Mutating a minibinder against a bacterial PAS domain protein

The surface that the binder covered ran from a helix of the target, across strands bearing both hydrophobic and acidic side chains, to a tryptophan and a proline near the C-terminus. The target was a PAS domain-containing protein from an Acidobacteriota bacterium, possibly just one domain of it. All structures and outcomes here were predicted by computer, and none was measured in the laboratory.

The target sequence: MMPSPSYVAREQERPENYRRFLFSAVPMWIFDRKTLEILEVNDAATETYGYSRTEFLKMTILDFRPSEDIPKVLQSALGAPGSRPSEPVWRHQKKDGTVFPAKVVSWELTFDGHQAALVLAEAVRAASAQNWPGT

The starting minibinder, 78 residues long: SYDIRKEFKNWDEFEDYLKNASLEELEALEDKIYDAKERHRAEGDEKMFEAYGKVLTLTQVAIFEYLRDHDGGAAAAQ

Predicted structure:
């Protein structure tokens, strides 16, 4: 059996699903589950939160929360399975200090050899702002 | 000129479709919603632009959940 010569090239390429992450309208990031460090972020996140990609990559998931919420975030991020809500609402804080509620959906995955998680963060809006089109 | 109201009656019907659709169906829907959203932005219809933004967000979340469930996100988070 001969190994495929394309394996190395495919590992260095950005697959179609990575383009979807990058160009999604939803703020998204990937963080290391052991260190909580941000491993990757998309443009929607940089635009919404006001941190550049370079700034995000030096941050952890603790760095865009009000300081009084950090113990709860740590408990959720490092706690036992089943102790977390499946789609919790957190207070997130932009670089300019604005605090807003965000509904978070996350999944565990392997990213570049890290035990990581992918996070989608959707700002919670008033019910009237979330009406069905045309209502 | 795609109009989501001709395909779905309300949030419940739309979200139910998202839960049951194939990847192909979700991707086709995403394309239509994106185009409609951009059309409303170009026309200055801010209310409809924002409504389609929410519809697009939910569709994109559904796509990502599908990919996660069918191959751990397709090494895509790479």
């Amino acid at each position: 059996m001969m190994p495929s010569p394309s394996y190395v090239a495919r590992e260095q390429e950005r697959p179609e699903n990575y383009r979807r992450f990058l160009f999604s309208a939803v703020p998204m990031w990937i963080f290391d589950r052991k260190t909580l460090e941000i491993l990757e972020v998309n443009d929607a996140a940089t635009e919404t939160y006001g941190y550049s990609r370079t700034e995000f990559l030096k941050m952890t998931i603790l760095d865009f929360r009000p300081s009084e919420d950090i113990p709860k975030v740590l408990q959720s991020a490092l706690g036992a399975p089943g102790s977390r809500p499946s789609e919790p609402v957190w207070r997130h804080q932009k670089k300019d200090g604005t605090v807003f509620p965000a509904k978070v959906v996350s999944w565990e995955l392997t990213f570049d050899g890290h035990q990581a998680a992918l996070v989608l963060a959707e700002a919670v809006r008033a019910a009237s702002a979330q009406n069905w089109p045309g209502t | 000129s795609y109009d989501i109201r001709k395909e779905f009656k309300n949030w419940d019907e739309f979200e139910d479709y998202l839960k049951n659709a194939s990847l192909e169906e979700l991707e086709a829907l995403e394309d239509k919603i994106y185009d409609a959203k951009e059309r409303h932005r170009a026309e200055g219809d801010e209310k409809m632009f924002e409504a389609y933004g929410k519809v697009l967000t939910l569709t994109q979340v559904a796509i990502f959940e599908y990919l996660r469930d069918h191959d751990g996100g397709a090494a895509a988070a790479q």

At the start, the binder's third helix lay across the target's strands, while its N-terminal residues gathered around the target's Trp132 and Pro133. Each variant made one mutation in the running best and was compared with it.

Variant 1. We begin with Q78M, at the tip of the binder's C-terminal tail, where the glutamine had no lasting contact with the target. The variant ranked better and became the running best. Met78 nestled among the target's Asn17, Tyr18, Phe21, Ile30, Leu109 and Phe111. The pose shifted, and binder Glu30 lost its salt bridge to target Arg20, but anchoring the tail in a largely hydrophobic patch probably outweighed that.

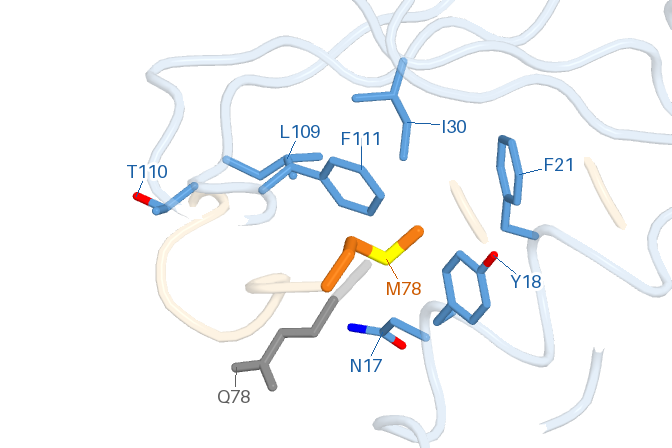
Q78M, with the old side chain in gray, the new one in orange and target residues, including Tyr18, Phe21 and Phe111, in blue. In every panel, a dashed line is a polar contact in that particular model; some don't hold up in repeat predictions, and the text doesn't count them.

Variant 2. T57R changed a threonine in the third helix that rested against the target's Val26 and Glu122. The predicted gain was large, and the mutation was kept. Arg57 retained both contacts, reached target Ala25 and formed a salt bridge with Glu122, a charge pairing that likely drove the gain. Elsewhere, binder Lys54 also paired with Glu122, and binder Trp11 and Glu15 engaged target Arg125.

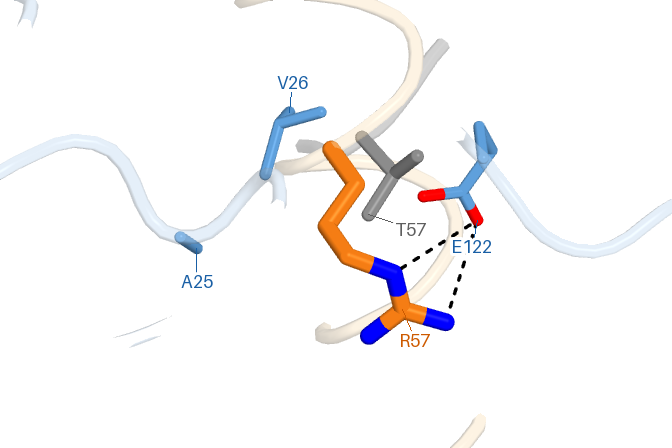
T57R beside the target's Ala25, Val26 and Glu122.

Variant 3. One turn along, Q60N shortened a glutamine that hydrogen-bonded to target Ser24 and the backbone of Ala25. This came out behind in the prediction. Asn60 held only the backbone bond, presumably lacking the length to make both. Binder Leu56 picked up Ala25, but contacts with target Ala123 and Arg125 were lost.

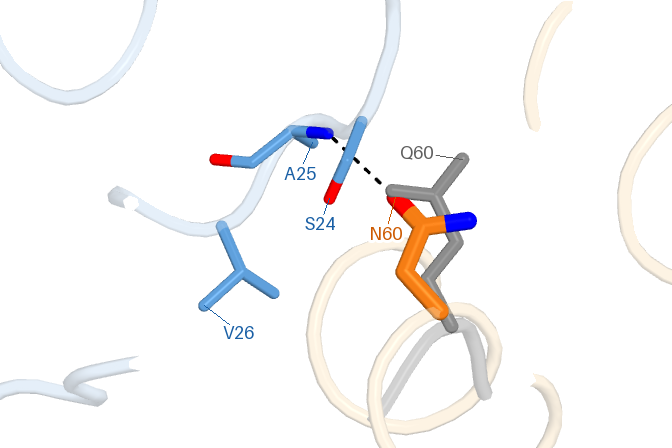
Q60N with the target's Ser24, Ala25 and Val26.

Variant 4. In the first helix, W11Y replaced a tryptophan that lay against target Arg125, Asn131 and Trp132 and hydrogen-bonded to the backbone of Gln130. It ranked worse. Tyr11 preserved the packing but not the hydrogen bond, which suggests that its hydroxyl could not stand in for the indole NH.

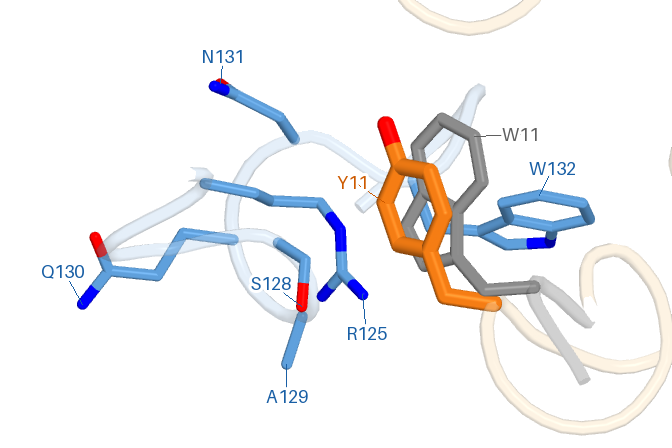
W11Y among target residues including Arg125, Gln130 and Trp132.

Variant 5. R57E reversed the charge of the arginine that touched target Ala25 and Val26 and paired with Glu122. The result was a large predicted loss. Glu57 still lay against Glu122, now acid beside acid, and the binder shifted, its Phe64 leaving target Arg20. Trading attraction and packing for repulsion was the likely cause.

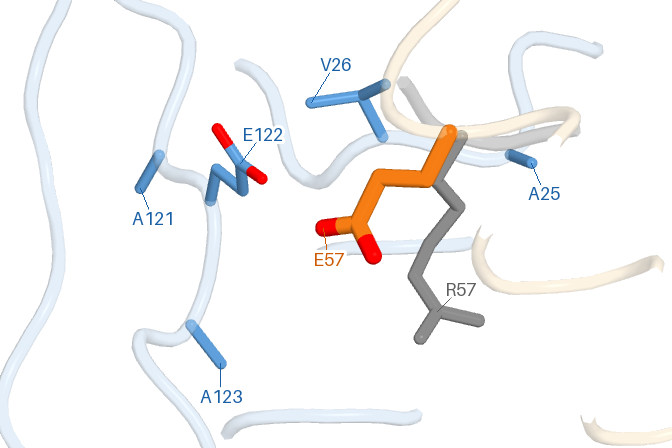
R57E near target residues including Ala25, Val26 and Glu122.

Variant 6. E27K reversed a charge in the second helix, where the glutamate formed a salt bridge with target Arg20 but also sat near target Glu16. The ranking was essentially unchanged, and Glu27 stayed. Lys27 paired with Glu16, while binder Glu30 took over Arg20. Exchanging partners, with some packing lost at target Pro133, seems to have been an even trade.

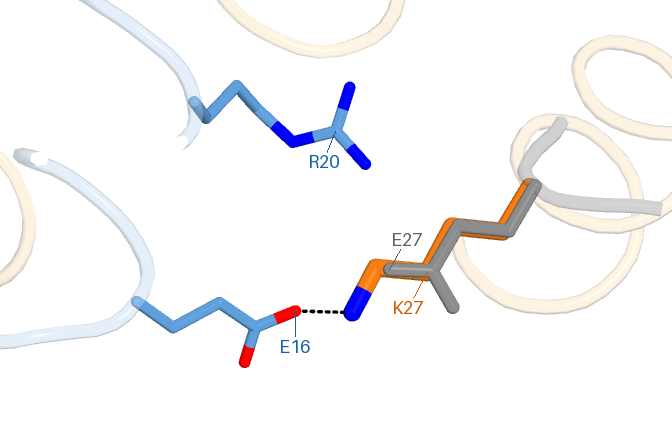
E27K with the target's Glu16 and Arg20.

Variant 7. Late in the third helix, R68I replaced an arginine that leaned on target Val105 and Trp107. The variant ranked below the running best. Ile68 touched only Trp107, so even on this nonpolar surface, reach may have mattered more than hydrophobicity.

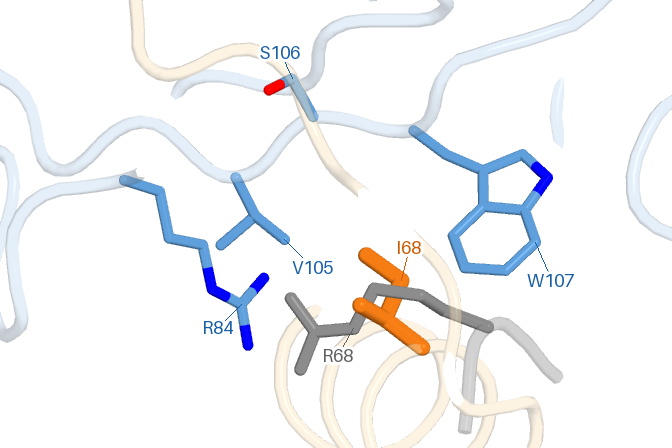
R68I near the target's Arg84, Val105, Ser106 and Trp107.

Variant 8. R68H put a ring in place of the same arginine, the one spanning target Val105 and Trp107. It too ranked worse. His68 met Trp107 and missed Val105, again consistent with a need for a long side chain.

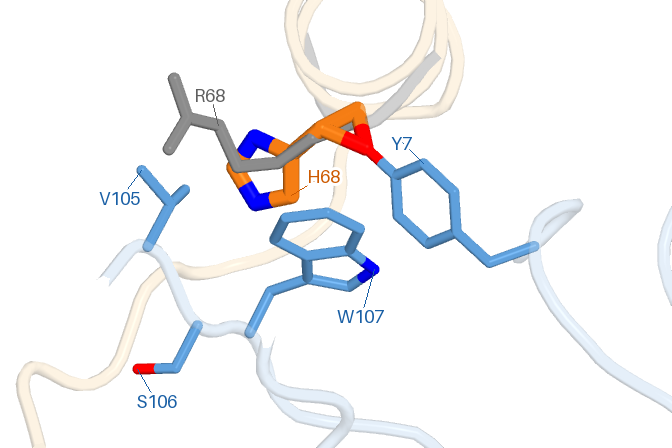
R68H with the target's Tyr7, Val105, Ser106 and Trp107.

Variant 9. R57G removed the side chain that lay on target Ala25 and Val26 and bridged to Glu122. This fell far behind in the prediction. The binder could not be placed reliably, so there were no new contacts to read. Together with threonine and glutamate, glycine pointed to the value of arginine's length and positive charge here, though it may also have weakened the helix.

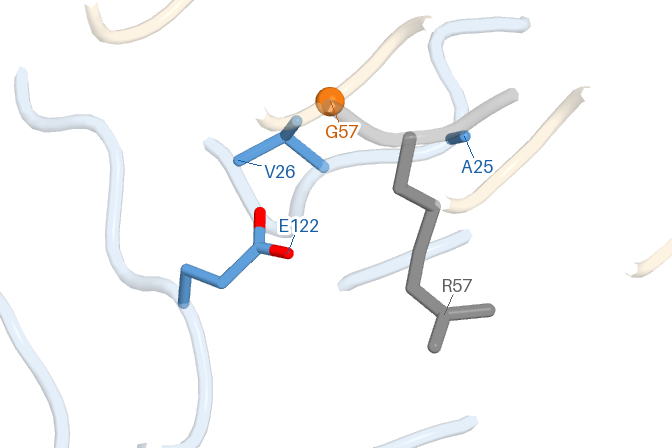
R57G and the target's Ala25, Val26 and Glu122.

Variant 10. K54H altered a third-helix lysine that paired with target Glu122, hydrogen-bonded to the backbone of Ala123 and touched Gln130. A predicted loss followed. His54 kept only Gln130, probably because it was too short and too weakly charged for the polar contacts. Binder Tyr52 and Val55 also came away from target Pro133.

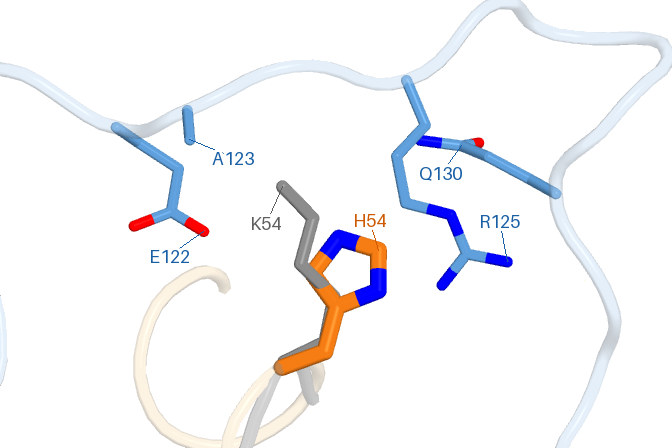
K54H beside the target's Glu122, Ala123, Arg125 and Gln130.

Variant 11. I63V trimmed a third-helix isoleucine that only grazed target Arg20. It ranked worse, even though Val63 made fuller contact with Arg20. The contacts did not explain this result.

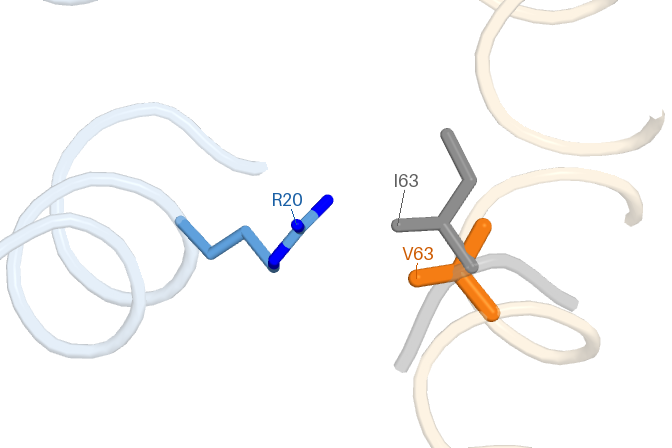
I63V next to the target's Arg20.

Variant 12. V61K introduced a charge midway along the third helix, where valine sat against target Val26 and Leu120. The variant came out ahead in the prediction and became the running best. Lys61 gave up Val26, stayed on Leu120 and formed a salt bridge with target Glu87. Its hydrocarbon stem and charged tip plausibly suited this mixed surface. The pose also shifted, bringing binder Phe64 onto target Phe21 and binder Glu65 onto target Trp107. In exchange, binder Lys54 lost its bridge to Glu122, and target Arg125 left binder Trp11 and Glu15 and ended up near the like-charged Arg57.

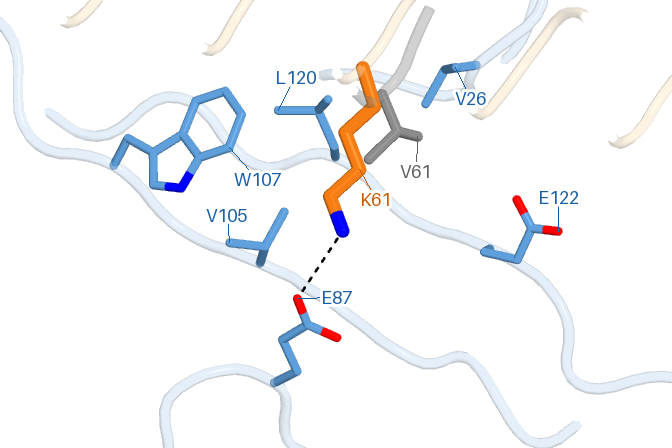
V61K among target residues including Val26, Glu87 and Leu120.

Variant 13. In the binder's tail, G72Y placed an aromatic ring where glycine had brushed target Arg14. This ranked worse. Tyr72 found no stable partner, although binder Asp71 gained a contact with target Tyr7. Perhaps the tail needed glycine's flexibility.

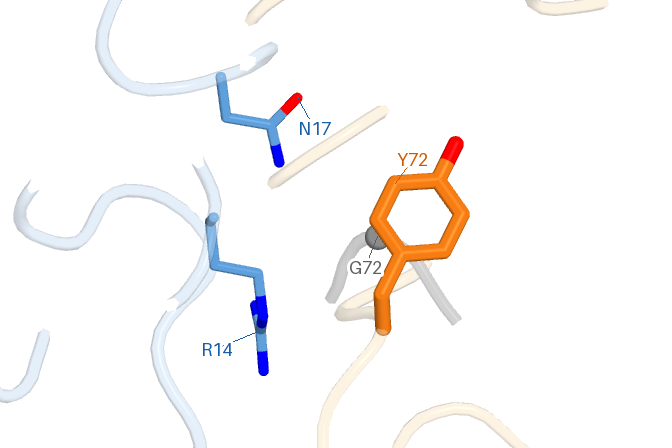
G72Y with the target's Arg14 and Asn17.

Variant 14. R68P replaced the arginine that, in the shifted pose, rested on target Tyr7 and Trp107. The predicted loss was large, and no dependable arrangement of the complex emerged. Like isoleucine and histidine, proline lacked arginine's reach, and without a backbone NH it probably disrupted the helix as well.

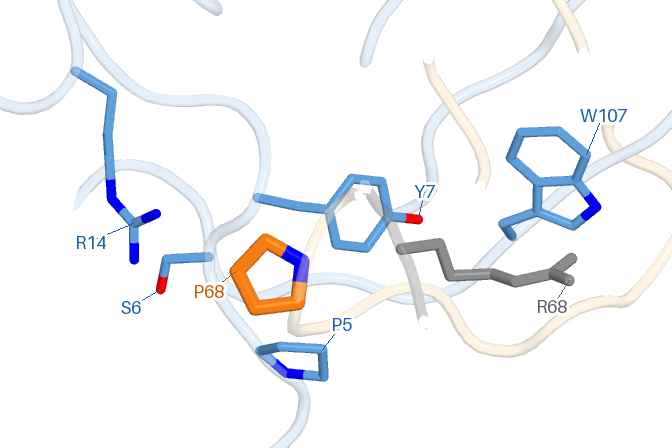
R68P laid onto the earlier design's pose, with target residues including Tyr7, Arg14 and Trp107.

Variant 15. Y52Q exchanged a third-helix tyrosine that lay against target Pro133. The variant came out behind in the prediction. Gln52 made no persistent contact with the target. Aromatic rings sit well against proline, and losing that fit was a plausible reason.

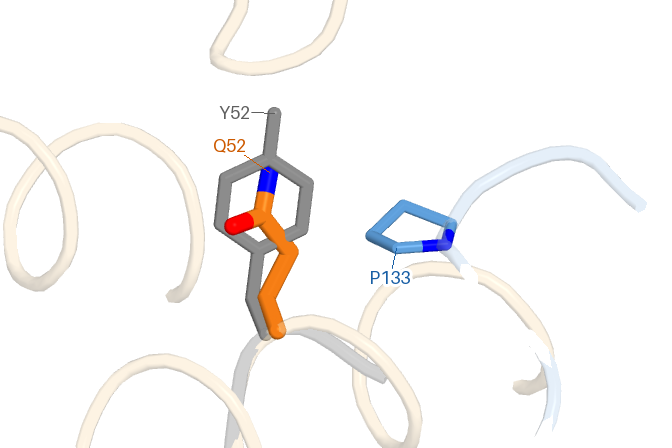
Y52Q near the target's Pro133.

Variant 16. I63M substituted a longer, unbranched side chain for the isoleucine at the fringe of target Arg20. It ranked far worse. Met63 touched Arg20 just as lightly, while binder Glu65 lost target Trp107 and binder Met78 gained target Asn17. These small changes hardly accounted for the outcome. Since valine also lost ground, isoleucine's particular shape may have mattered within the binder itself.

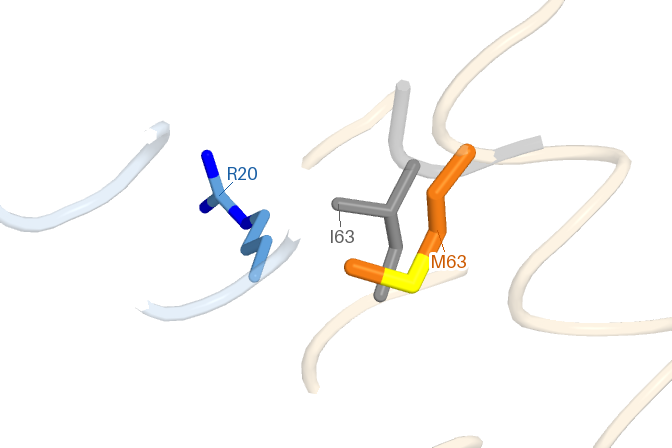
I63M beside the target's Arg20.

The best design overall was variant 12, which combined Q78M, T57R and V61K. It ranked far better than the start, and its interface was predicted with confidence.

Its sequence: SYDIRKEFKNWDEFEDYLKNASLEELEALEDKIYDAKERHRAEGDEKMFEAYGKVLRLTQKAIFEYLRDHDGGAAAAM

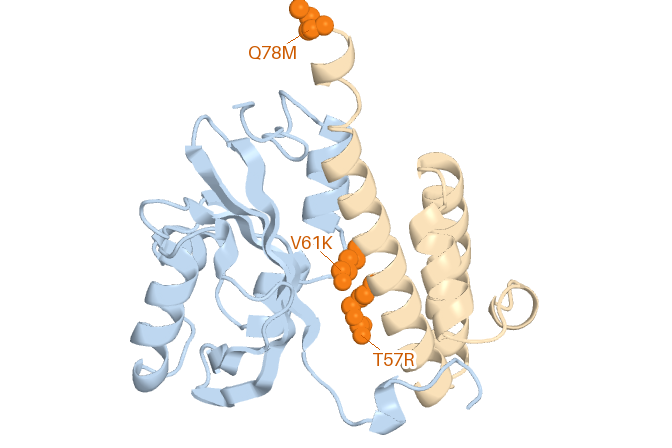
The whole final complex, with the target in pale blue, the binder in pale orange and the side chains that differ from the start as orange spheres.

So what did this target want from a binder? The predictions favored a third helix that offered long, positively charged side chains where acidic and hydrophobic surface met: Arg57 for the target's Glu122 and Val26, and Lys61 for its Glu87 and Leu120. Along the same helix, they favored a glutamine at 60, long enough to bond with target Ser24 and Ala25, and an arginine at 68, reaching over target Trp107 and nearby residues. Between them, Phe64, which was never varied, covered a patch including the target's Phe21, Met28 and Trp107.

Around the target's Trp132 and Pro133, the predictions favored aromatic residues, namely Tyr52 for its ring and Trp11 for its packing and its hydrogen bond to the target backbone. Methionine at 78 helped when introduced, although it was not among the steady contacts of the final interface. The changes to avoid, by these predictions, were an acid or glycine at 57, shorter side chains at 54, 60 or 68, above all proline at 68, and tyrosine at 72. Ile63 was also best left alone, however slight its contact with the target.